Student: The target is the PhnB protein. Where does the binder sit on it?

Tutor: The binder, a 91-residue miniprotein, lies against a patch of beta strands and adjoining loops. All structures and binding effects here are computed predictions rather than laboratory measurements.

Student: Here is the target: MEFVTELIPRLVVADGAAAVAFYQRALGASEGKRYTDDDGRIVHTELTIGSSRIHLKDEDGGDRAPTSLGGTPVIMHLGVTDADLAAKALVDAGASVVFPVSDHGYGMKDGRFADPYGHLWIVSEPIVES

And the starting binder: NPAPKVIRIPSKLLALIDEVNADQSGLDEKIEAIVRAQKRSVREAASPSDSQEELNEDLMSLFMVAAHNFFKDPKVAARLRKRLEEEVRRQ

A model of the two together, with the target as the first chain:
Amino acid sequence: MEFVTELIPRLVVADGAAAVAFYQRALGASEGKRYTDDDGRIVHTELTIGSSRIHLKDEDGGDRAPTSLGGTPVIMHLGVTDADLAAKALVDAGASVVFPVSDHGYGMKDGRFADPYGHLWIVSEPIVES
Amino acid sequence: NPAPKVIRIPSKLLALIDEVNADQSGLDEKIEAIVRAQKRSVREAASPSDSQEELNEDLMSLFMVAAHNFFKDPKVAARLRKRLEEEVRRQ
């Protein structure tokens, strides 16, 4: 019996509406119901990315975005079918390259990206022998 | 990209939750006020085509968001959940 049934990261950002649009463009995310305060700040929303989910909220006095903290210790790992295509989608949407997609010698084709909201992403595609 | 359904958590609802967090006297009356505020938020977000089942689902999901983010005492959140489940059954 598993007592943990799901792990869902909750990403904090300085501009929730803009971040959702970015993840939709870059990662093909689909948004569920959006819960906001009176100012339109996102209290909670859910993004489905492939078979996984993340939660997202605007920063507040208690929960701070990476752009306010000056970084994040978390790197999100995306298993993808085409790392070059995923990298292009991220960059076209506004991400910057931390290091480009390449075969780093451990059986995966990987690259690392920073998104405009200060979150970090690895895209990773298995190398298939010809 | 279609716009998402947006459910508002207005300042008045947050103030009611803060009041309960600070002082649980008159809890039944405070819970009823919270239920009314939640129903208003769900109705304001609803489209004319929404079924009663969808509105009930929205009421319970709004509760879960509020419980995870704003309530300090799990026993108060549990009491509100029970009252919302009663409300849903009447529908």
């Amino acid at each position: 019996m598993e007592f943990v049934t799901e792990l869902i990261p909750r990403l904090v950002v300085a501009d929730g509406a803009a971040a959702v649009a970015f993840y939709q463009r870059a990662l093909g995310a689909s948004e569920g119901k959006r819960y906001t305060d009176d100012d339109g700040r996102i209290v909670h929303t859910e993004l489905t990315i492939g078979s996984s989910r993340i939660h997202l909220k605007d920063e507040d006095g208690g929960d701070r975005a990476p752009t306010s903290l000056g970084g994040t210790p978390v790197i999100m790992h995306l298993g993808v079918t085409d790392a070059d295509l995923a990298a292009k989608a991220l960059v076209d949407a506004g991400a910057s390259v931390v290091f480009p997609v390449s075969d780093h010698g451990y059986g995966m084709k990987d690259g690392r990206f920073a998104d405009p909201y200060g979150h970090l992403w690895i895209v990773s595609e298995p190398i298939v022998e010809s | 990209n279609p716009a998402p359904k947006v459910i508002r958590i207005p300042s008045k609802l947050l103030a009611l939750i803060d009041e309960v967090n600070a002082d649980q006297s008159g809890l039944d009356e405070k819970i009823e006020a919270i239920v009314r505020a939640q129903k208003r938020s769900v109705r304001e977000a609803a489209s004319p085509s929404d079924s009663q089942e969808e509105l009930n689902e929205d009421l319970m999901s709004l509760f879960m968001v509020a419980a995870h983010n704003f309530f300090k005492d799990p026993k108060v959140a549990a009491r509100l959940r029970k009252r919302l489940e009663e409300e849903v059954r009447r529908q």

How do they meet?

Tutor: Binder Lys5, Ile7 and Ile9 form backbone hydrogen bonds with target Arg34 and Thr36, while the binder's third helix covers target Lys33, Tyr35, Val43 and His44. Each step mutates the parent sequence, meaning the best design so far.

Student: How does P4M with I9Q and S11I compare with the parent sequence?

Tutor: It probably underperforms by far, and no reliable binding arrangement emerges. In the parent, Pro4 rests on target Glu31 and Arg34, Ile9 touches target Val43, and Ser11 hydrogen-bonds to target Asp38. Making a greasy contact polar and a polar one greasy may both cost something.

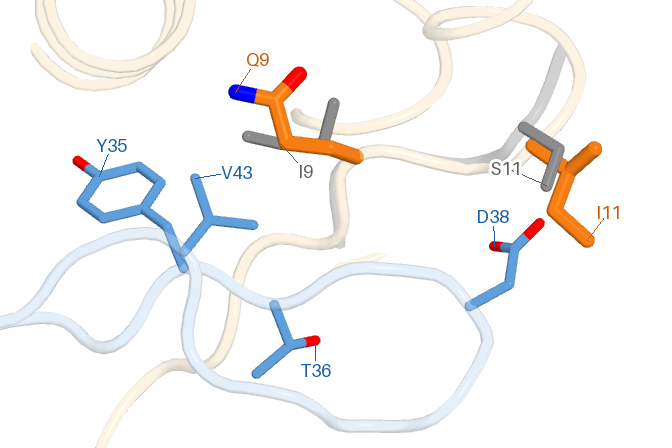
I9Q and S11I near target Tyr35, Thr36, Asp38 and Val43, with old side chains gray, new ones orange and target residues blue. Throughout, dashed lines are the polar contacts of just the one model drawn; the description keeps to bonds found in a majority of the models.

Student: Is N1D with P10I and L62Y deleterious to binding?

Tutor: Yes, severely so in the prediction, which cannot place the binder with confidence. Binder Asn1 and Pro10 only graze the target, whereas Leu62 lies against target Tyr35. A bulkier tyrosine might crowd that spot, though its effect is not isolated.

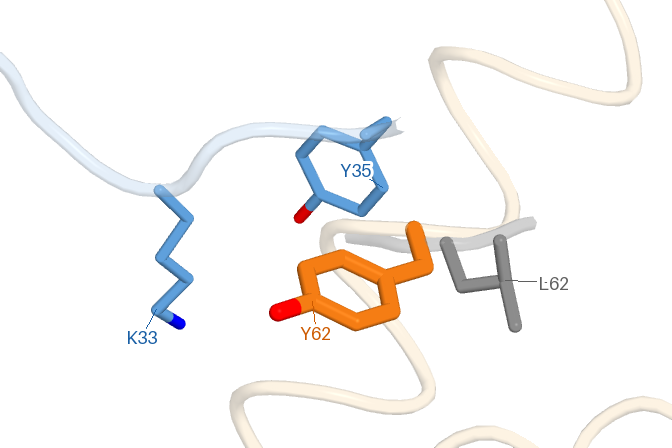
L62Y, laid onto the parent's pose, beside target Lys33 and Tyr35.

Student: True or false: R8H, P10H, D58Q and N69L together weaken binding.

Tutor: True, it is predicted to become much weaker, with no dependable complex. Binder Arg8 and Pro10 are peripheral, but Asp58 forms a salt bridge with target Lys33, and Asn69 hydrogen-bonds to target Arg10. The replacements cannot reproduce those interactions, yet no single mutation can be blamed.

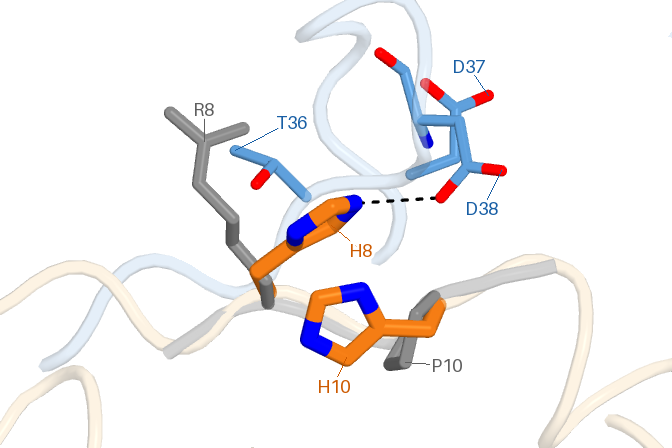
R8H and P10H beside target Thr36, Asp37 and Asp38.

Student: Pick the word for binding with I7A, S11T, S61P and V65M: stronger or weaker?

Tutor: Weaker, by a large computed margin, and the placement is uncertain. Binder Ile7, Ser61 and Val65 all meet target Tyr35 in the parent. Alanine offers less surface, methionine is longer, and proline lacks serine's hydroxyl and can distort a helix, so that cluster plausibly suffers.

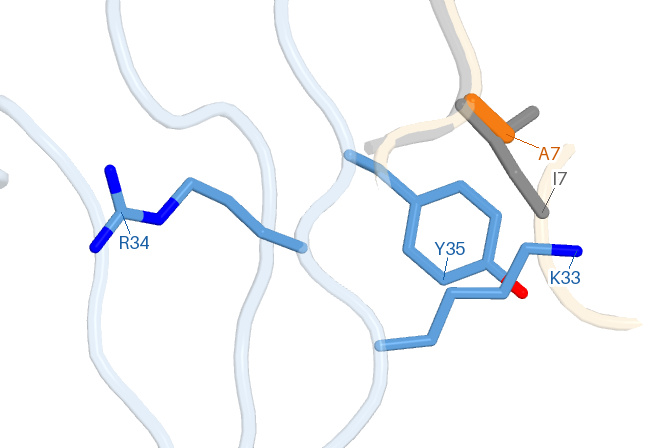
I7A beside target Lys33, Arg34 and Tyr35.

Student: Would E19D with R36A make a stronger or a weaker candidate?

Tutor: Neither; it seems equivalent in the prediction. These positions, in the binder's first and second helices, make no lasting target contact before or after. The mutations are not kept.

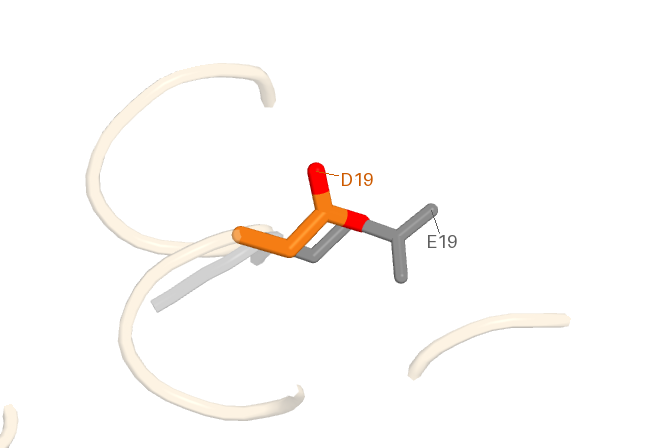
E19D, with no target residue close enough to draw.

Student: What is your verdict on P4Y with S11H: a help, a hindrance, or neither?

Tutor: A predicted hindrance. Binder Tyr4 still lies on target Glu31 and Arg34, and His11 keeps the hydrogen bonds to target Asp38 while adding some packing. The contacts do not explain the loss.

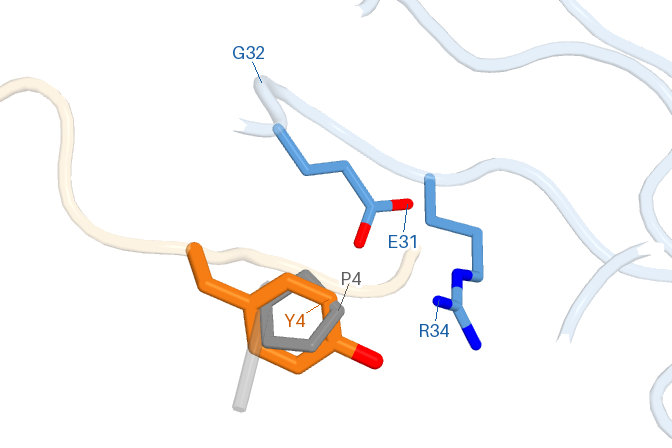
P4Y beside target Glu31, Gly32 and Arg34.

Student: Evaluate K5R with V65E against the parent sequence.

Tutor: It probably falls far short, with no trustworthy docking. Binder Lys5 bonds to target Arg34 through its backbone, which arginine could also do. V65E is the likelier culprit, since it puts a charge where valine nestles against target Tyr35 and His44.

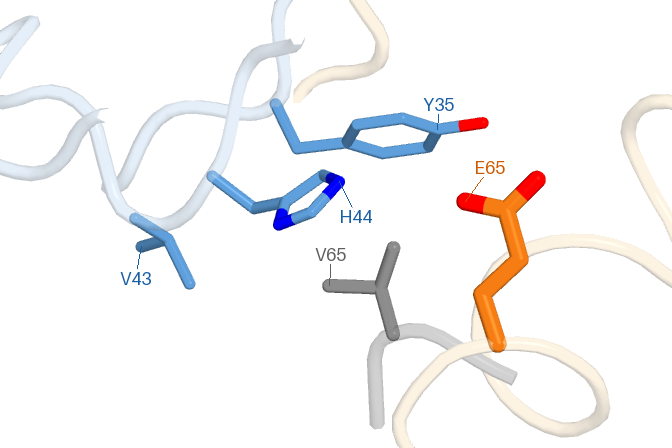
V65E, laid onto the parent's pose, near target Tyr35, Val43 and His44.

Student: Is P4R with R8K deleterious?

Tutor: Yes, it is modelled as deleterious. Binder Arg4 gains a hydrogen bond to the backbone of target Glu31 but loses proline's packing against target Arg34, whose positive charge may repel it. Binder Lys8 still brushes target Thr36 but no longer reaches Asp38.

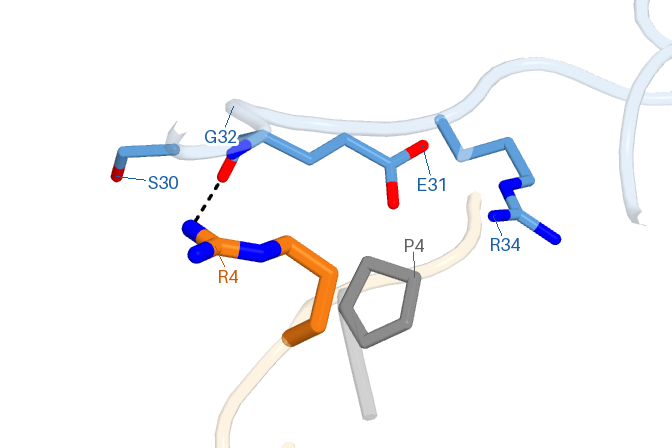
P4R beside target Ser30, Glu31, Gly32 and Arg34.

Student: True or false: R8F, L62H, V65G and N69D make a weaker binder.

Tutor: True, far weaker by prediction, and no clear binding mode remains. Binder Leu62, Val65 and Asn69 line the helix face over target Tyr35, His44 and Val43. Adding polarity there and removing valine's side chain may spoil the fit, and glycine also tends to loosen helices.

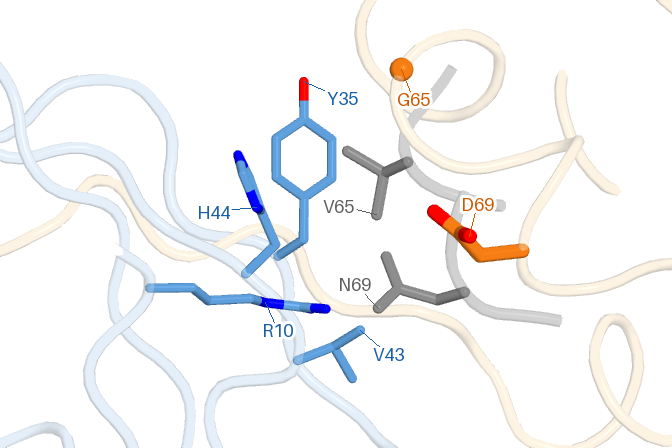
N69D and V65G, laid onto the parent's pose, near target Arg10, Tyr35, Val43 and His44.

Student: Stronger or weaker: which describes S11P with V65E?

Tutor: Much weaker, as computed, without a settled position on the target. Proline removes the hydroxyl and backbone amide hydrogen that binder Ser11 can offer target Asp38. Glutamate again replaces binder Val65, which deepens that suspicion without proving it.

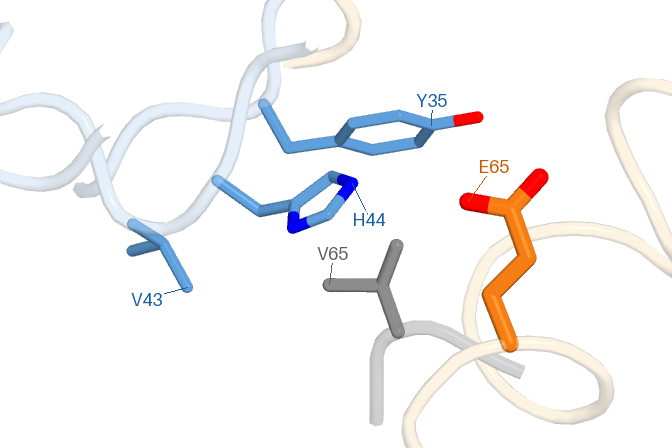
V65E, overlaid on the parent's pose, facing target Tyr35, Val43 and His44.

Student: Would V6Q, S61W and V65I give a stronger or a weaker candidate?

Tutor: A far weaker one, it seems, and the predicted complex is unreliable. In the parent, Val6 leans on target Arg34 and Ser61 hydrogen-bonds to target Tyr35. Tryptophan and isoleucine both add bulk around that tyrosine, perhaps more than fits.

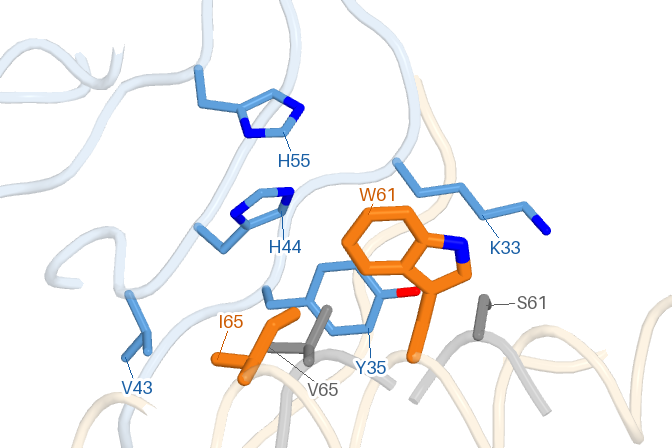
V65I and S61W near target Lys33, Tyr35, Val43, His44 and His55.

Student: Is D58V with N69S a help, a hindrance, or neither?

Tutor: A hindrance, by prediction. Binder Val58 still touches target Lys33 but cannot form the salt bridge, and the shorter Ser69 scarcely reaches target Arg10 and Val43. Binder Ser61 also loses its bond to target Tyr35. New packing between binder Arg8 and target Asp38 apparently does not compensate.

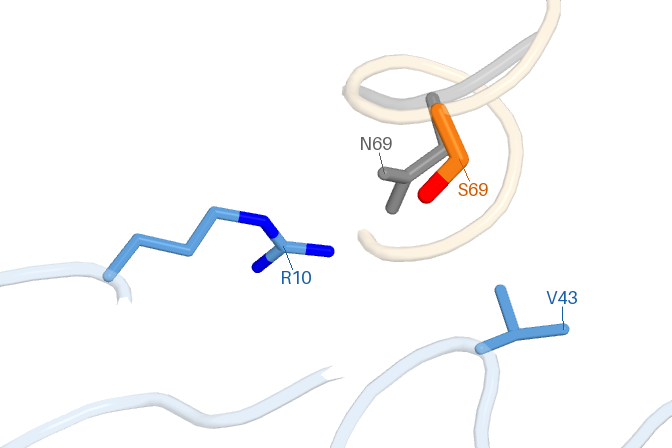
N69S beside target Arg10 and Val43.

Student: How does I9W with L62I fare against the parent sequence?

Tutor: It probably underperforms badly, leaving no credible pose. Tryptophan may be too large for binder Ile9's place against target Val43. At binder position 62, isoleucine branches closer to the backbone than leucine and may fit target Tyr35 less well.

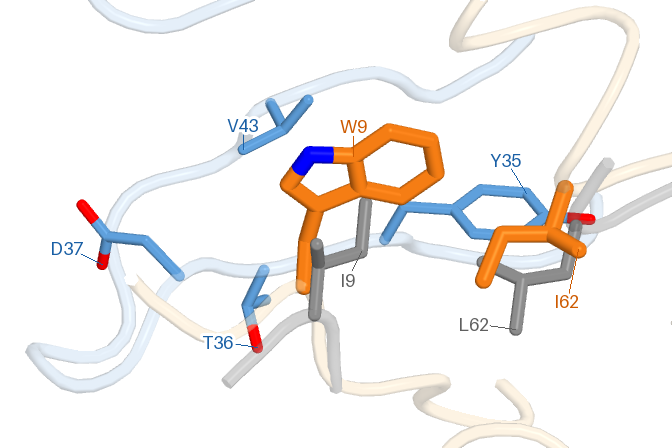
I9W and L62I near target Tyr35, Thr36, Asp37 and Val43.

Student: Are L14V, F63G and F70Y together deleterious?

Tutor: No, they are predicted to be advantageous, and all three enter the parent sequence. Binder Tyr70 touches target Val43 just as phenylalanine does, while binder positions 14 and 63 have no persistent target contact either way. The contacts leave this gain unexplained.

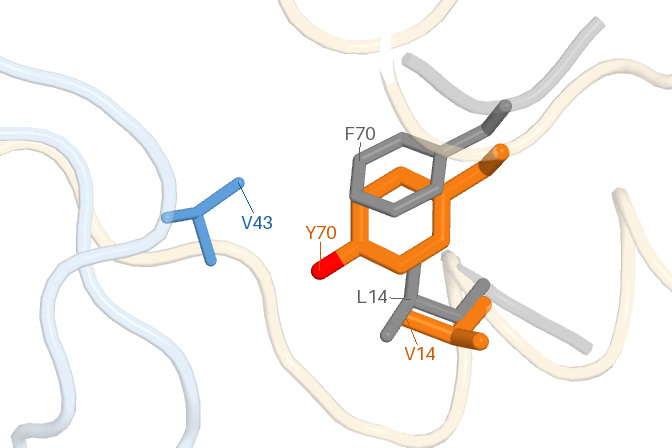
F70Y and L14V, shown with target Val43.

Student: True or false: D18A, E19D, E57D and N69L weaken this new parent.

Tutor: False, it becomes a stronger binder in the prediction, and all four carry forward. Binder Glu57 only skims target Lys33, but Asp57 forms a salt bridge with it, and binder Ser61 gains a hydrogen bond to that lysine. Binder Leu69 gives up the bond to target Arg10 while offering target Val43 a nonpolar partner. Either mutation could contribute; binder positions 18 and 19 have no steady contact.

Meanwhile, binder Ile9 shifts from target Val43 to Tyr35, and binder Lys5 and Tyr70 lose their packing against the target. N69L also appears in an earlier losing step, so its companions evidently matter.

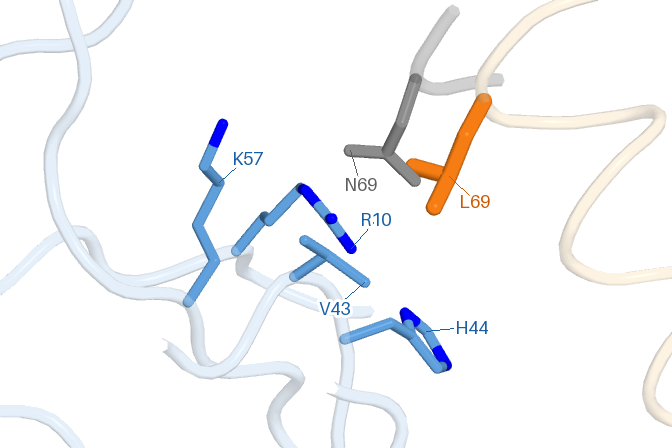
N69L near target Arg10, Val43, His44 and Lys57.

Student: Pick the word for V35A with K82A: stronger or weaker?

Tutor: Neither; computed binding is about equal. These sites in the binder's second and fourth helices do not steadily engage the target in either form. The parent sequence stays as it is.

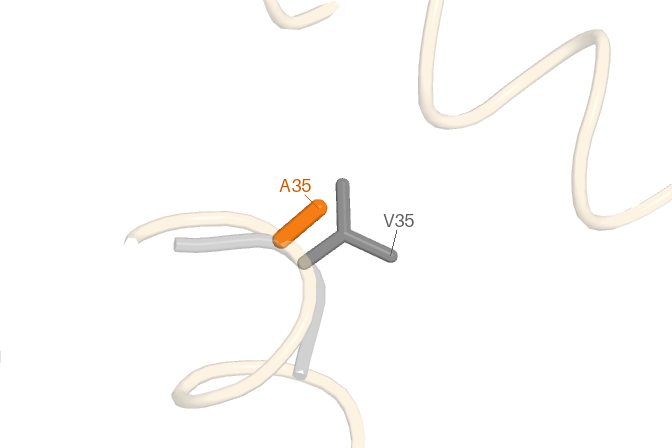
V35A, with no target residue near enough to show.

Student: Would V6L, I7Y and S61D be a stronger or a weaker candidate?

Tutor: Much weaker, it seems, with no convincing modelled complex. In the parent, Val6 rests on target Arg34 and Thr36, Ile7 on target Tyr35, and Ser61 bonds to target Lys33 and Tyr35. Larger side chains may disturb the strand pairing, and aspartate may be awkward to bury.

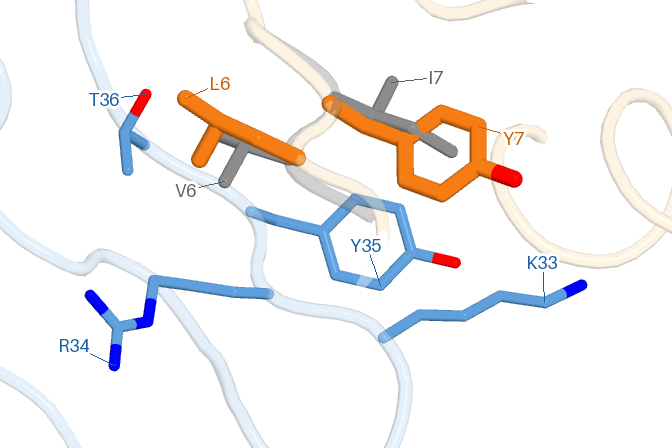
I7Y and V6L beside target Lys33, Arg34, Tyr35 and Thr36.

Student: Your verdict on M64E with H68Q: help, hindrance, or neither?

Tutor: A predicted help, so both join the parent sequence. Neither original residue in the third helix keeps steady contact with the target. Binder Gln68 now lightly brushes target Arg10, His44 and His55, while Glu64 stays clear. Glutamine may suit that polar patch, but such faint contacts hardly explain the gain, and the mutations are not separated.

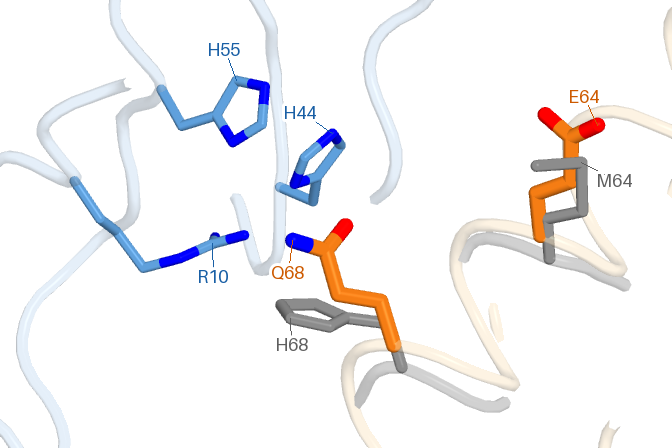
H68Q and M64E near target Arg10, His44 and His55.

Student: Evaluate N1W, I7L, S61K and V65F against the parent sequence.

Tutor: The variant probably underperforms by a wide margin, despite added contacts. Binder Trp1 settles on target Gln24, Gly28 and Ala29, Leu7 keeps the strand pairing and reaches target Lys33, and Phe65 extends to target Val43. However, binder Lys61 loses serine's hydrogen bond to target Tyr35, and binder Ile9 moves off that ring toward Val43. Extra packing elsewhere may be no substitute for the fit around that tyrosine.

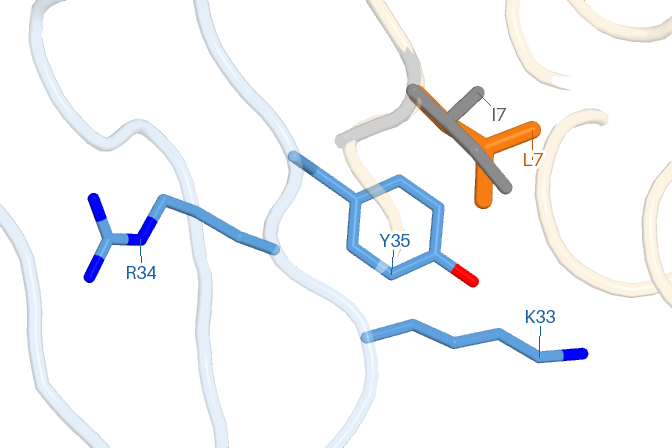
I7L beside target Lys33, Arg34 and Tyr35.

Student: Which design is best overall?

Tutor: The one carrying L14V, D18A, E19D, E57D, F63G, M64E, H68Q, N69L and F70Y. It is predicted to bind far better than the start, with a confidently modelled interface.

Its sequence is: NPAPKVIRIPSKLVALIADVNADQSGLDEKIEAIVRAQKRSVREAASPSDSQEELNDDLMSLGEVAAQLYFKDPKVAARLRKRLEEEVRRQ

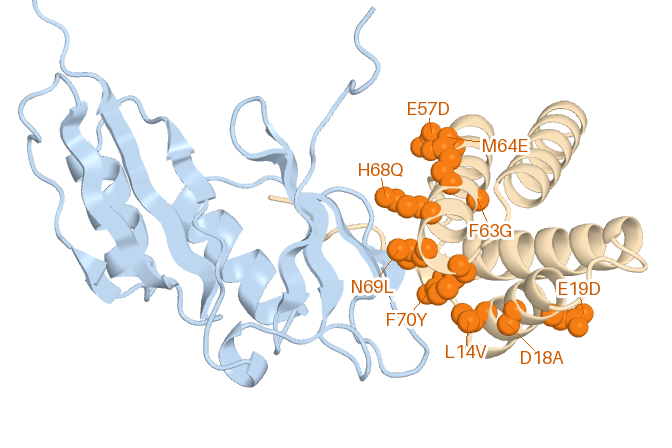
The final complex, with the target pale blue, the binder pale orange and side chains that differ from the start as orange spheres.

Student: What does this target want from a binder?

Tutor: The predictions favor a strand whose backbone, at binder positions 5, 7 and 9, pairs with target Arg34 and Thr36. At one end, compact binder Pro4 and Val6 rest on target Arg34. At the other, target Asp38 takes hydrogen bonds from binder Ser11 and a salt bridge from binder Arg8.

Around target Tyr35, they favor aliphatic side chains at binder Ile7, Ile9, Leu62 and Val65, with a small hydroxyl at Ser61. Acidic binder Asp57 and Asp58 pair with target Lys33, and nonpolar binder Leu69 covers target Val43, with polar binder Gln68 at the rim.

They disfavor combinations that put aromatic bulk, charge or helix breakers around target Tyr35, replace binder Pro4 or Ser11, or remove the acid at binder position 58. Since every step changes several residues, each single-position preference remains an inference.